A leucine on one helix of the MmcQ protein from Pseudomonadota lies against a cluster of leucines from an 88-residue minibinder. MmcQ is the target, and its site runs from this helical surface to a patch of loops and strands rich in aromatic residues.

Target sequence: MDRQTLLDYVARRYLTVPEYPWRKHPDYAVLRHRGSGKWYAVLMDVSAAKLGLAGSANVPLANIKAAPDLVQLLRVQTGFLPAYHMNKTHWLSVRLDGSADAETVKALLDGSFALTQAV

Starting binder: SPAAARKRYVASAIRRERRRFRRKLSGVRAARADTLFELLELILAKTDDIAEMSRILAALNALVANGGADPVGSESDDDQSFRRFPGE

Every structure and outcome here is computed, and none has been checked by experiment. The binder's second helix crosses that leucine, target L70, and reaches target A107 through Q117. Its fourth helix meets the aromatic patch, including target W22, Y28, W39 and H85. Each mutant is made from, and compared with, the best design so far, called the template. Changes are always to the binder.

The first mutant changes L to K at position 39, where the leucine rests against target L70, A107 and L108. Predicted affinity decreases sharply, and the starting binder remains the template. The mutant cannot be placed reliably on the target, probably because lysine brings a charge into a nonpolar spot with nothing to compensate for lost water.

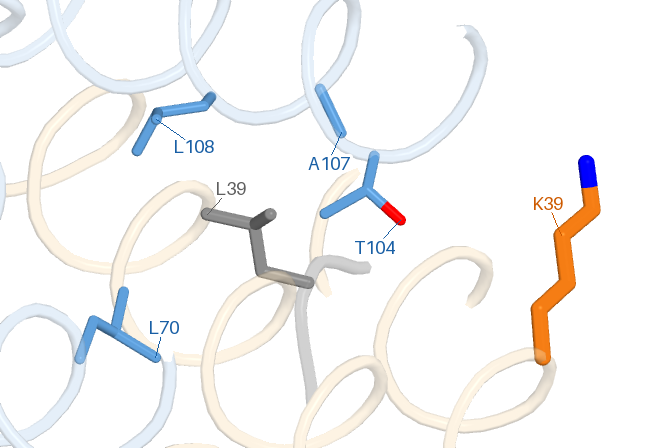
L to K at position 39, laid onto the template's pose, with the old side chain gray, the new one orange, and target L70, T104, A107 and L108 blue. Dashes in these pictures mark polar contacts in a single prediction; the text counts only contacts that most of the models share.

Next comes V to Y at position 28, whose valine touches target Q117. The result is a large decrease in predicted affinity, so valine stays. The tyrosine reaches target V119, but binder R32 loses its hydrogen bonds to the backbone of target A114, L115 and Q117. The bulky ring may push the arginine out of position.

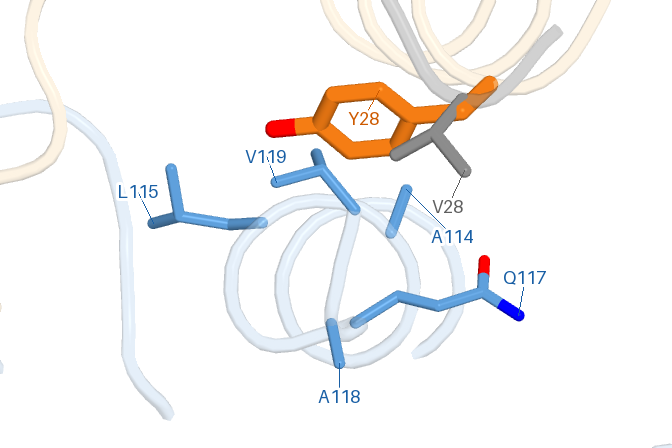
V to Y at position 28, beside target A114, L115, Q117, A118 and V119.

Binder T35 lies against target D110 and G111. With T to Y at position 35, predicted affinity decreases steeply, and the change is dropped. Tyrosine keeps those neighbors, adds target A114 and hydrogen-bonds to target R13, so the contacts do not explain the loss. Possibly the close approach that a glycine allows suits a smaller side chain.

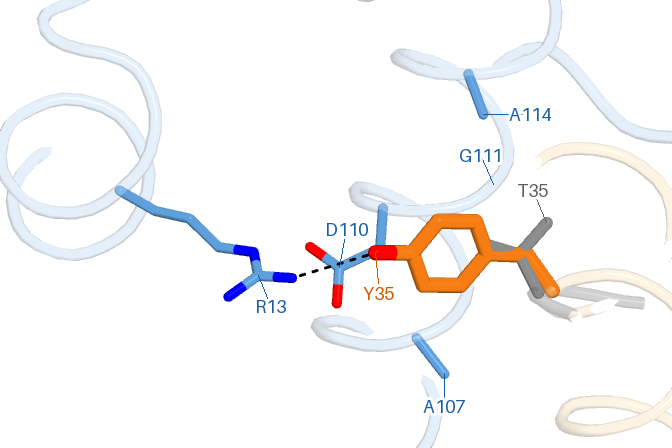
T to Y at position 35, with target R13, A107, D110, G111 and A114.

In the fourth helix, P to M at position 86 replaces a proline that contacts target Y84 and H85. Predicted affinity increases, and this mutant becomes the template. The methionine settles against target W22, H25 and Y28, while binder F82 takes over target Y28 and M44 from binder F85. A flexible, sulfur-containing side chain plausibly suits these rings, though removing proline may also free the backbone.

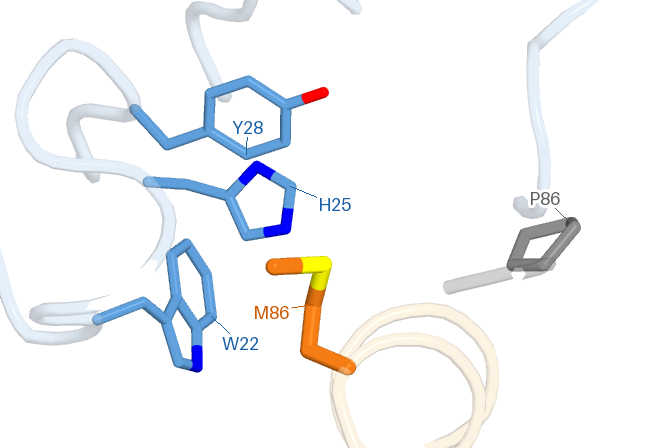
P to M at position 86, with the old binder laid onto the new pose near target W22, H25 and Y28.

The next mutant combines R to E at position 32 with M to F at position 86. The arginine bonds to the target backbone at A114, L115 and Q117, and the methionine sits among the rings just described. Predicted affinity decreases greatly, and neither change is kept. No dependable bound arrangement emerges. Glutamate cannot donate hydrogen bonds as arginine does, and phenylalanine is stiffer than methionine, so either could be responsible.

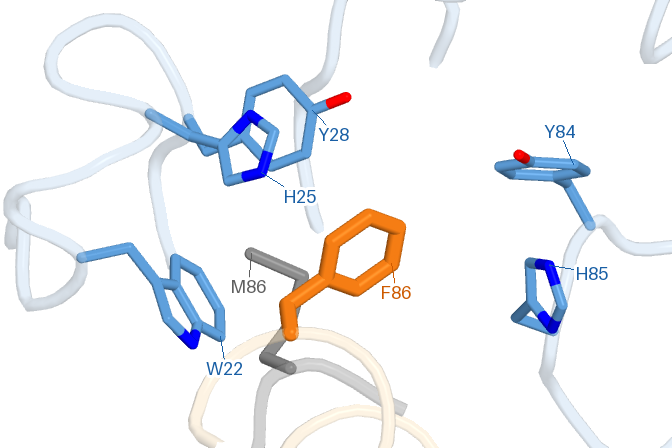
M to F at position 86, among target W22, H25, Y28, Y84 and H85.

I to V at position 56 comes with S to E at position 76; the old residues only graze target L73 and K38, respectively. Predicted affinity is essentially unchanged, and the template stands. Valine contacts target L73, while glutamate finds no lasting partner. A nearby opposite charge does not guarantee a salt bridge.

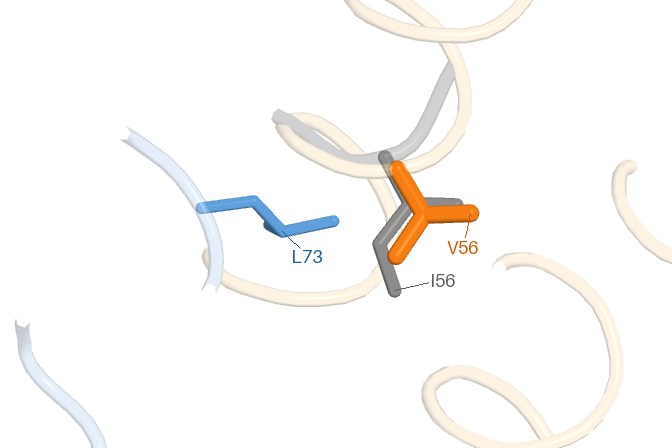
I to V at position 56, next to target L73.

L to M at position 40 alters another leucine resting on target L70. Here predicted affinity decreases, so the leucine is retained. Methionine only brushes that target residue, and a new contact between binder P71 and target P68 does not make up the difference. Branched leucine probably fills this space better.

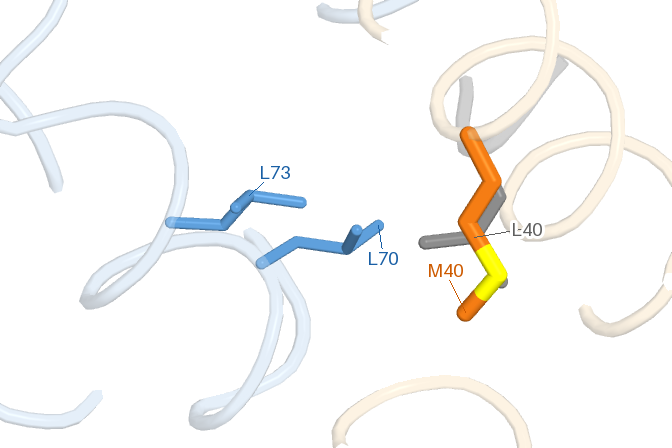
L to M at position 40, facing target L70 and L73.

In a binder loop, D to N at position 70 neutralizes an aspartate that touches target P68. Predicted affinity holds level, and the change is not adopted. Asparagine contacts target L115, while binder P71 picks up target P68, apparently an even trade.

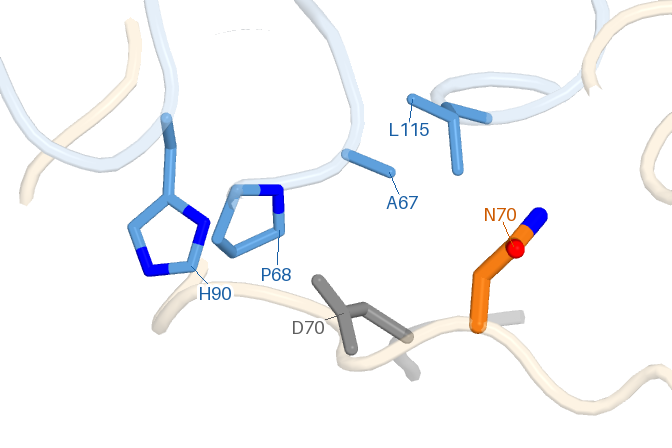
D to N at position 70, with target A67, P68, H90 and L115.

Binder R29 has no persistent contact with the target. Changing R to Q at position 29 leaves predicted affinity about the same and the template in place. Glutamine finds no partner either, which suggests that this position contributes little to the interface.

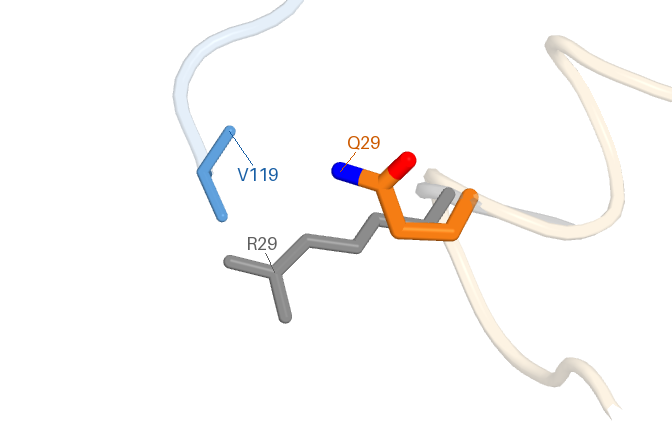
R to Q at position 29, shown with target V119.

L to F at position 36 replaces a further neighbor of target L70. An increase in predicted affinity makes this the new template. Phenylalanine keeps that contact and extends to target A67, and binder A59 now meets target D69. The broader ring likely covers more of the nonpolar surface.

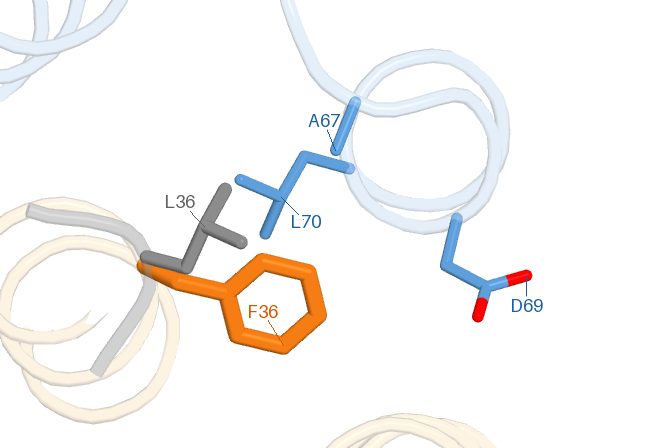
L to F at position 36, beside target A67, D69 and L70.

The glutamate replaced by E to P at position 38 makes only glancing contact with target A107. Predicted affinity decreases markedly, and the mutant is set aside. Proline has no stable target contact, and the packing shifts: binder V28 loses target Q117, binder F36 loses target A67, and the third helix finds new neighbors. Lacking a backbone amide hydrogen, proline probably distorts the second helix.

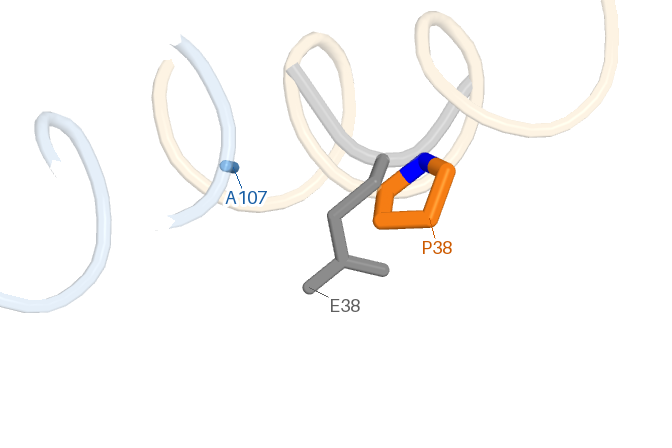
E to P at position 38, near target A107.

R to E at position 55 reverses a charge that just reaches target L73. There is no appreciable shift in predicted affinity, so arginine stays. Glutamate touches the same leucine just as lightly, suggesting that charge matters little at this edge.

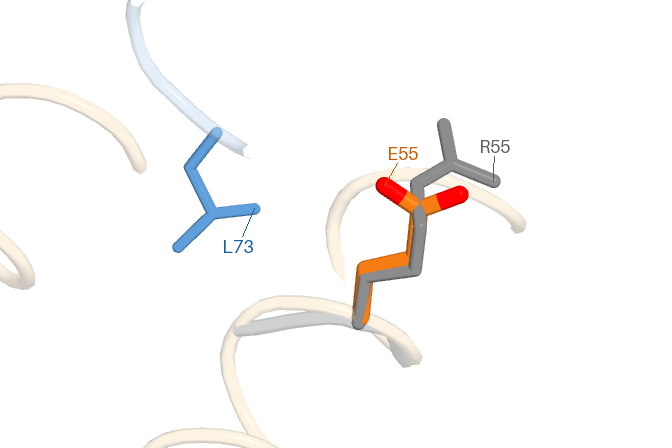
R to E at position 55, near target L73.

D to V at position 70 is paired with D to N at position 78. In the current template, the first aspartate has no steady partner, while the second forms a salt bridge with target K65 and lies against target W91. Predicted affinity increases, and both changes enter the template. Valine contacts target L115, while asparagine hydrogen-bonds to the lysine and stays against the tryptophan. Added nonpolar packing could help, as could the lower cost of burying a neutral amide, but neither change is tested alone.

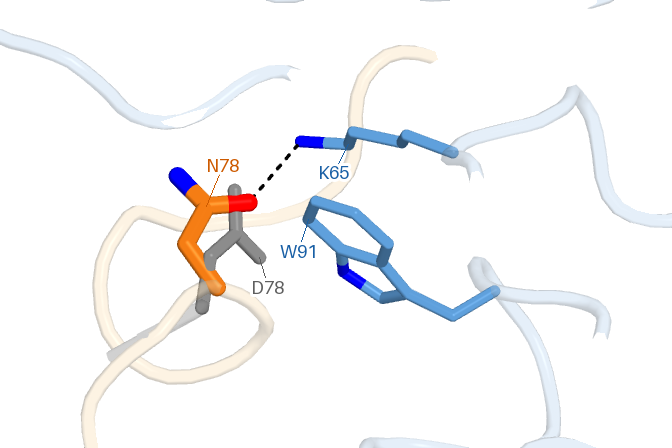
D to N at position 78, with target K65 and W91.

L to A at position 39 shortens the side chain lying on target L70, A107 and L108. Predicted affinity stays about level, and the template keeps leucine. Alanine reaches only target L70, but binder F36 gains target D69 and binder E52 hydrogen-bonds to target Q77, perhaps compensating. The earlier lysine result therefore seems to reflect its charge or length more than the missing leucine.

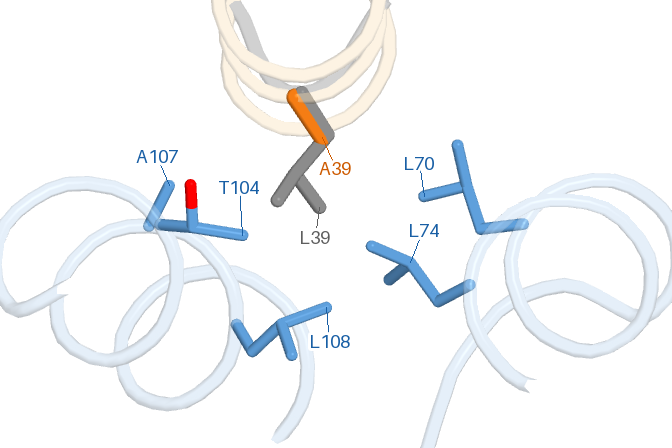
L to A at position 39, among target L70, L74, T104, A107 and L108.

Binder K46 forms a salt bridge with target D101. After K to M at position 46, predicted affinity is much the same, and the template is unaltered. Methionine lies against target Q77 instead. Either that contact replaces the bridge, or the bridge is worth little.

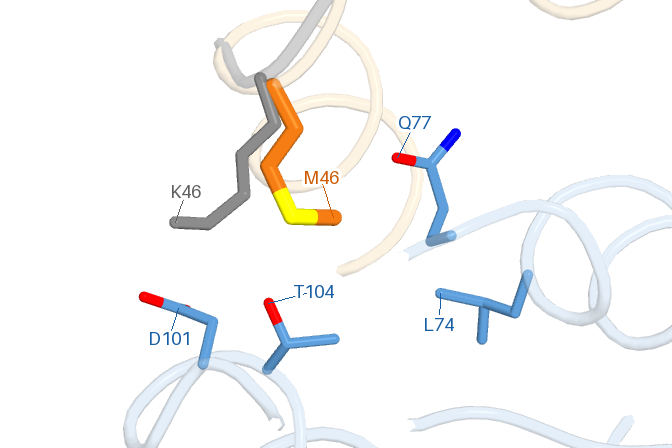
K to M at position 46, with target L74, Q77, D101 and T104.

Another mutant joins E to D at position 38 with K to A at position 46. The glutamate now touches target A107 near the like charge of target D110, and the lysine pairs with target D101. Predicted affinity hardly moves, and neither change is carried forward. Aspartate has no lasting contact, and alanine merely skims target Q77. Relief of repulsion might offset the lost contacts, or both changes might be minor.

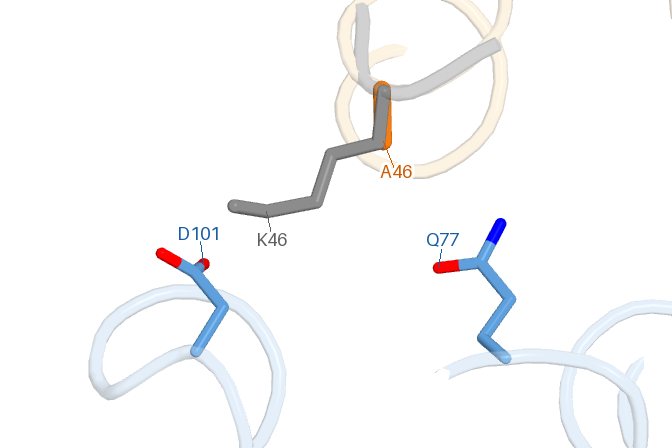
K to A at position 46 in the double mutant, with target Q77 and D101.

Made alone, K to A at position 46 again removes the partner of target D101. Predicted affinity remains steady, as does the template. With alanine scarcely reaching target Q77, the salt bridge appears dispensable, as water-exposed ion pairs often are. By comparison, the aspartate at position 38 probably does little too.

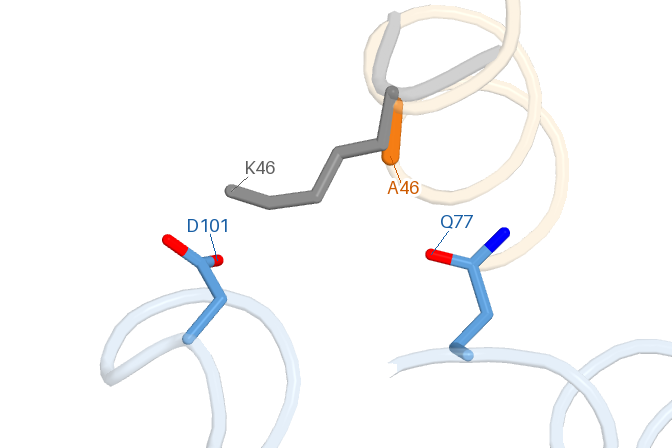
K to A at position 46 alone, with target Q77 and D101.

F to Y at position 36 and L to K at position 40 alter side chains that both rest on target L70. A large decrease in predicted affinity follows, and the template is retained. The binder adopts a different pose, with tyrosine lacking a stable contact and lysine forming a salt bridge to target D69. Added polarity probably disfavors the original packing, though the two effects cannot be separated.

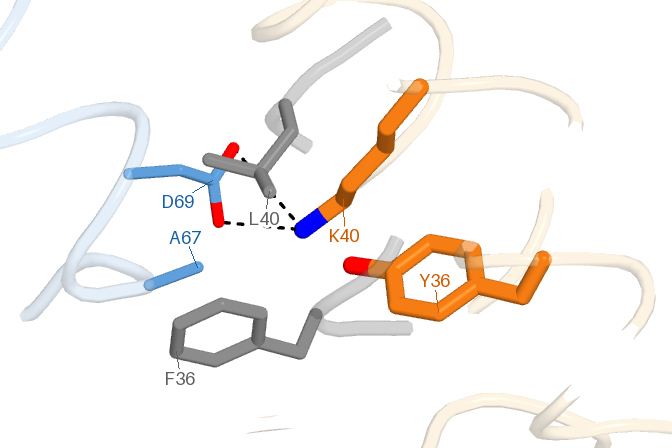
F to Y at position 36 and L to K at position 40, with the old binder laid onto the new pose near target A67 and D69.

The best design overall carries P to M at position 86, L to F at position 36, D to V at position 70 and D to N at position 78. Its predicted affinity is far above that of the starting binder, and its interface is modelled with confidence.

Final binder: SPAAARKRYVASAIRRERRRFRRKLSGVRAARADTFFELLELILAKTDDIAEMSRILAALNALVANGGAVPVGSESDNDQSFRRFMGE

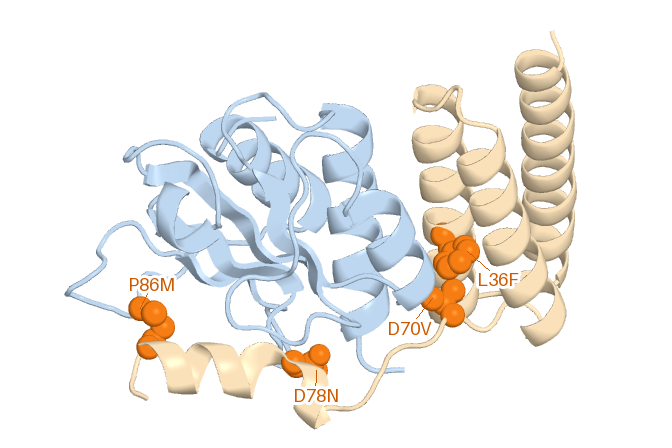
The final complex, with the target pale blue, the binder pale orange and side chains that differ from the start as orange spheres.

The predictions favor an unbroken second helix with nonpolar side chains around target L70: phenylalanine at binder position 36, leucine at 40, and leucine or alanine at 39. They favor compact residues at 28 and 35, flanking an arginine at 32 that bonds to the target backbone. At the aromatic patch, they favor methionine at 86 alongside binder F82. Valine at 70 and asparagine at 78, facing target L115 and K65, are supported as a pair.

Binder positions 29, 46, 55, 56 and 76 tolerate the changes tried. The predictions disfavor lysine at 39, methionine at 40, tyrosine at 28 or 35, and proline at 38. They also disfavor tyrosine at 36 combined with lysine at 40, and glutamate at 32 combined with phenylalanine at 86.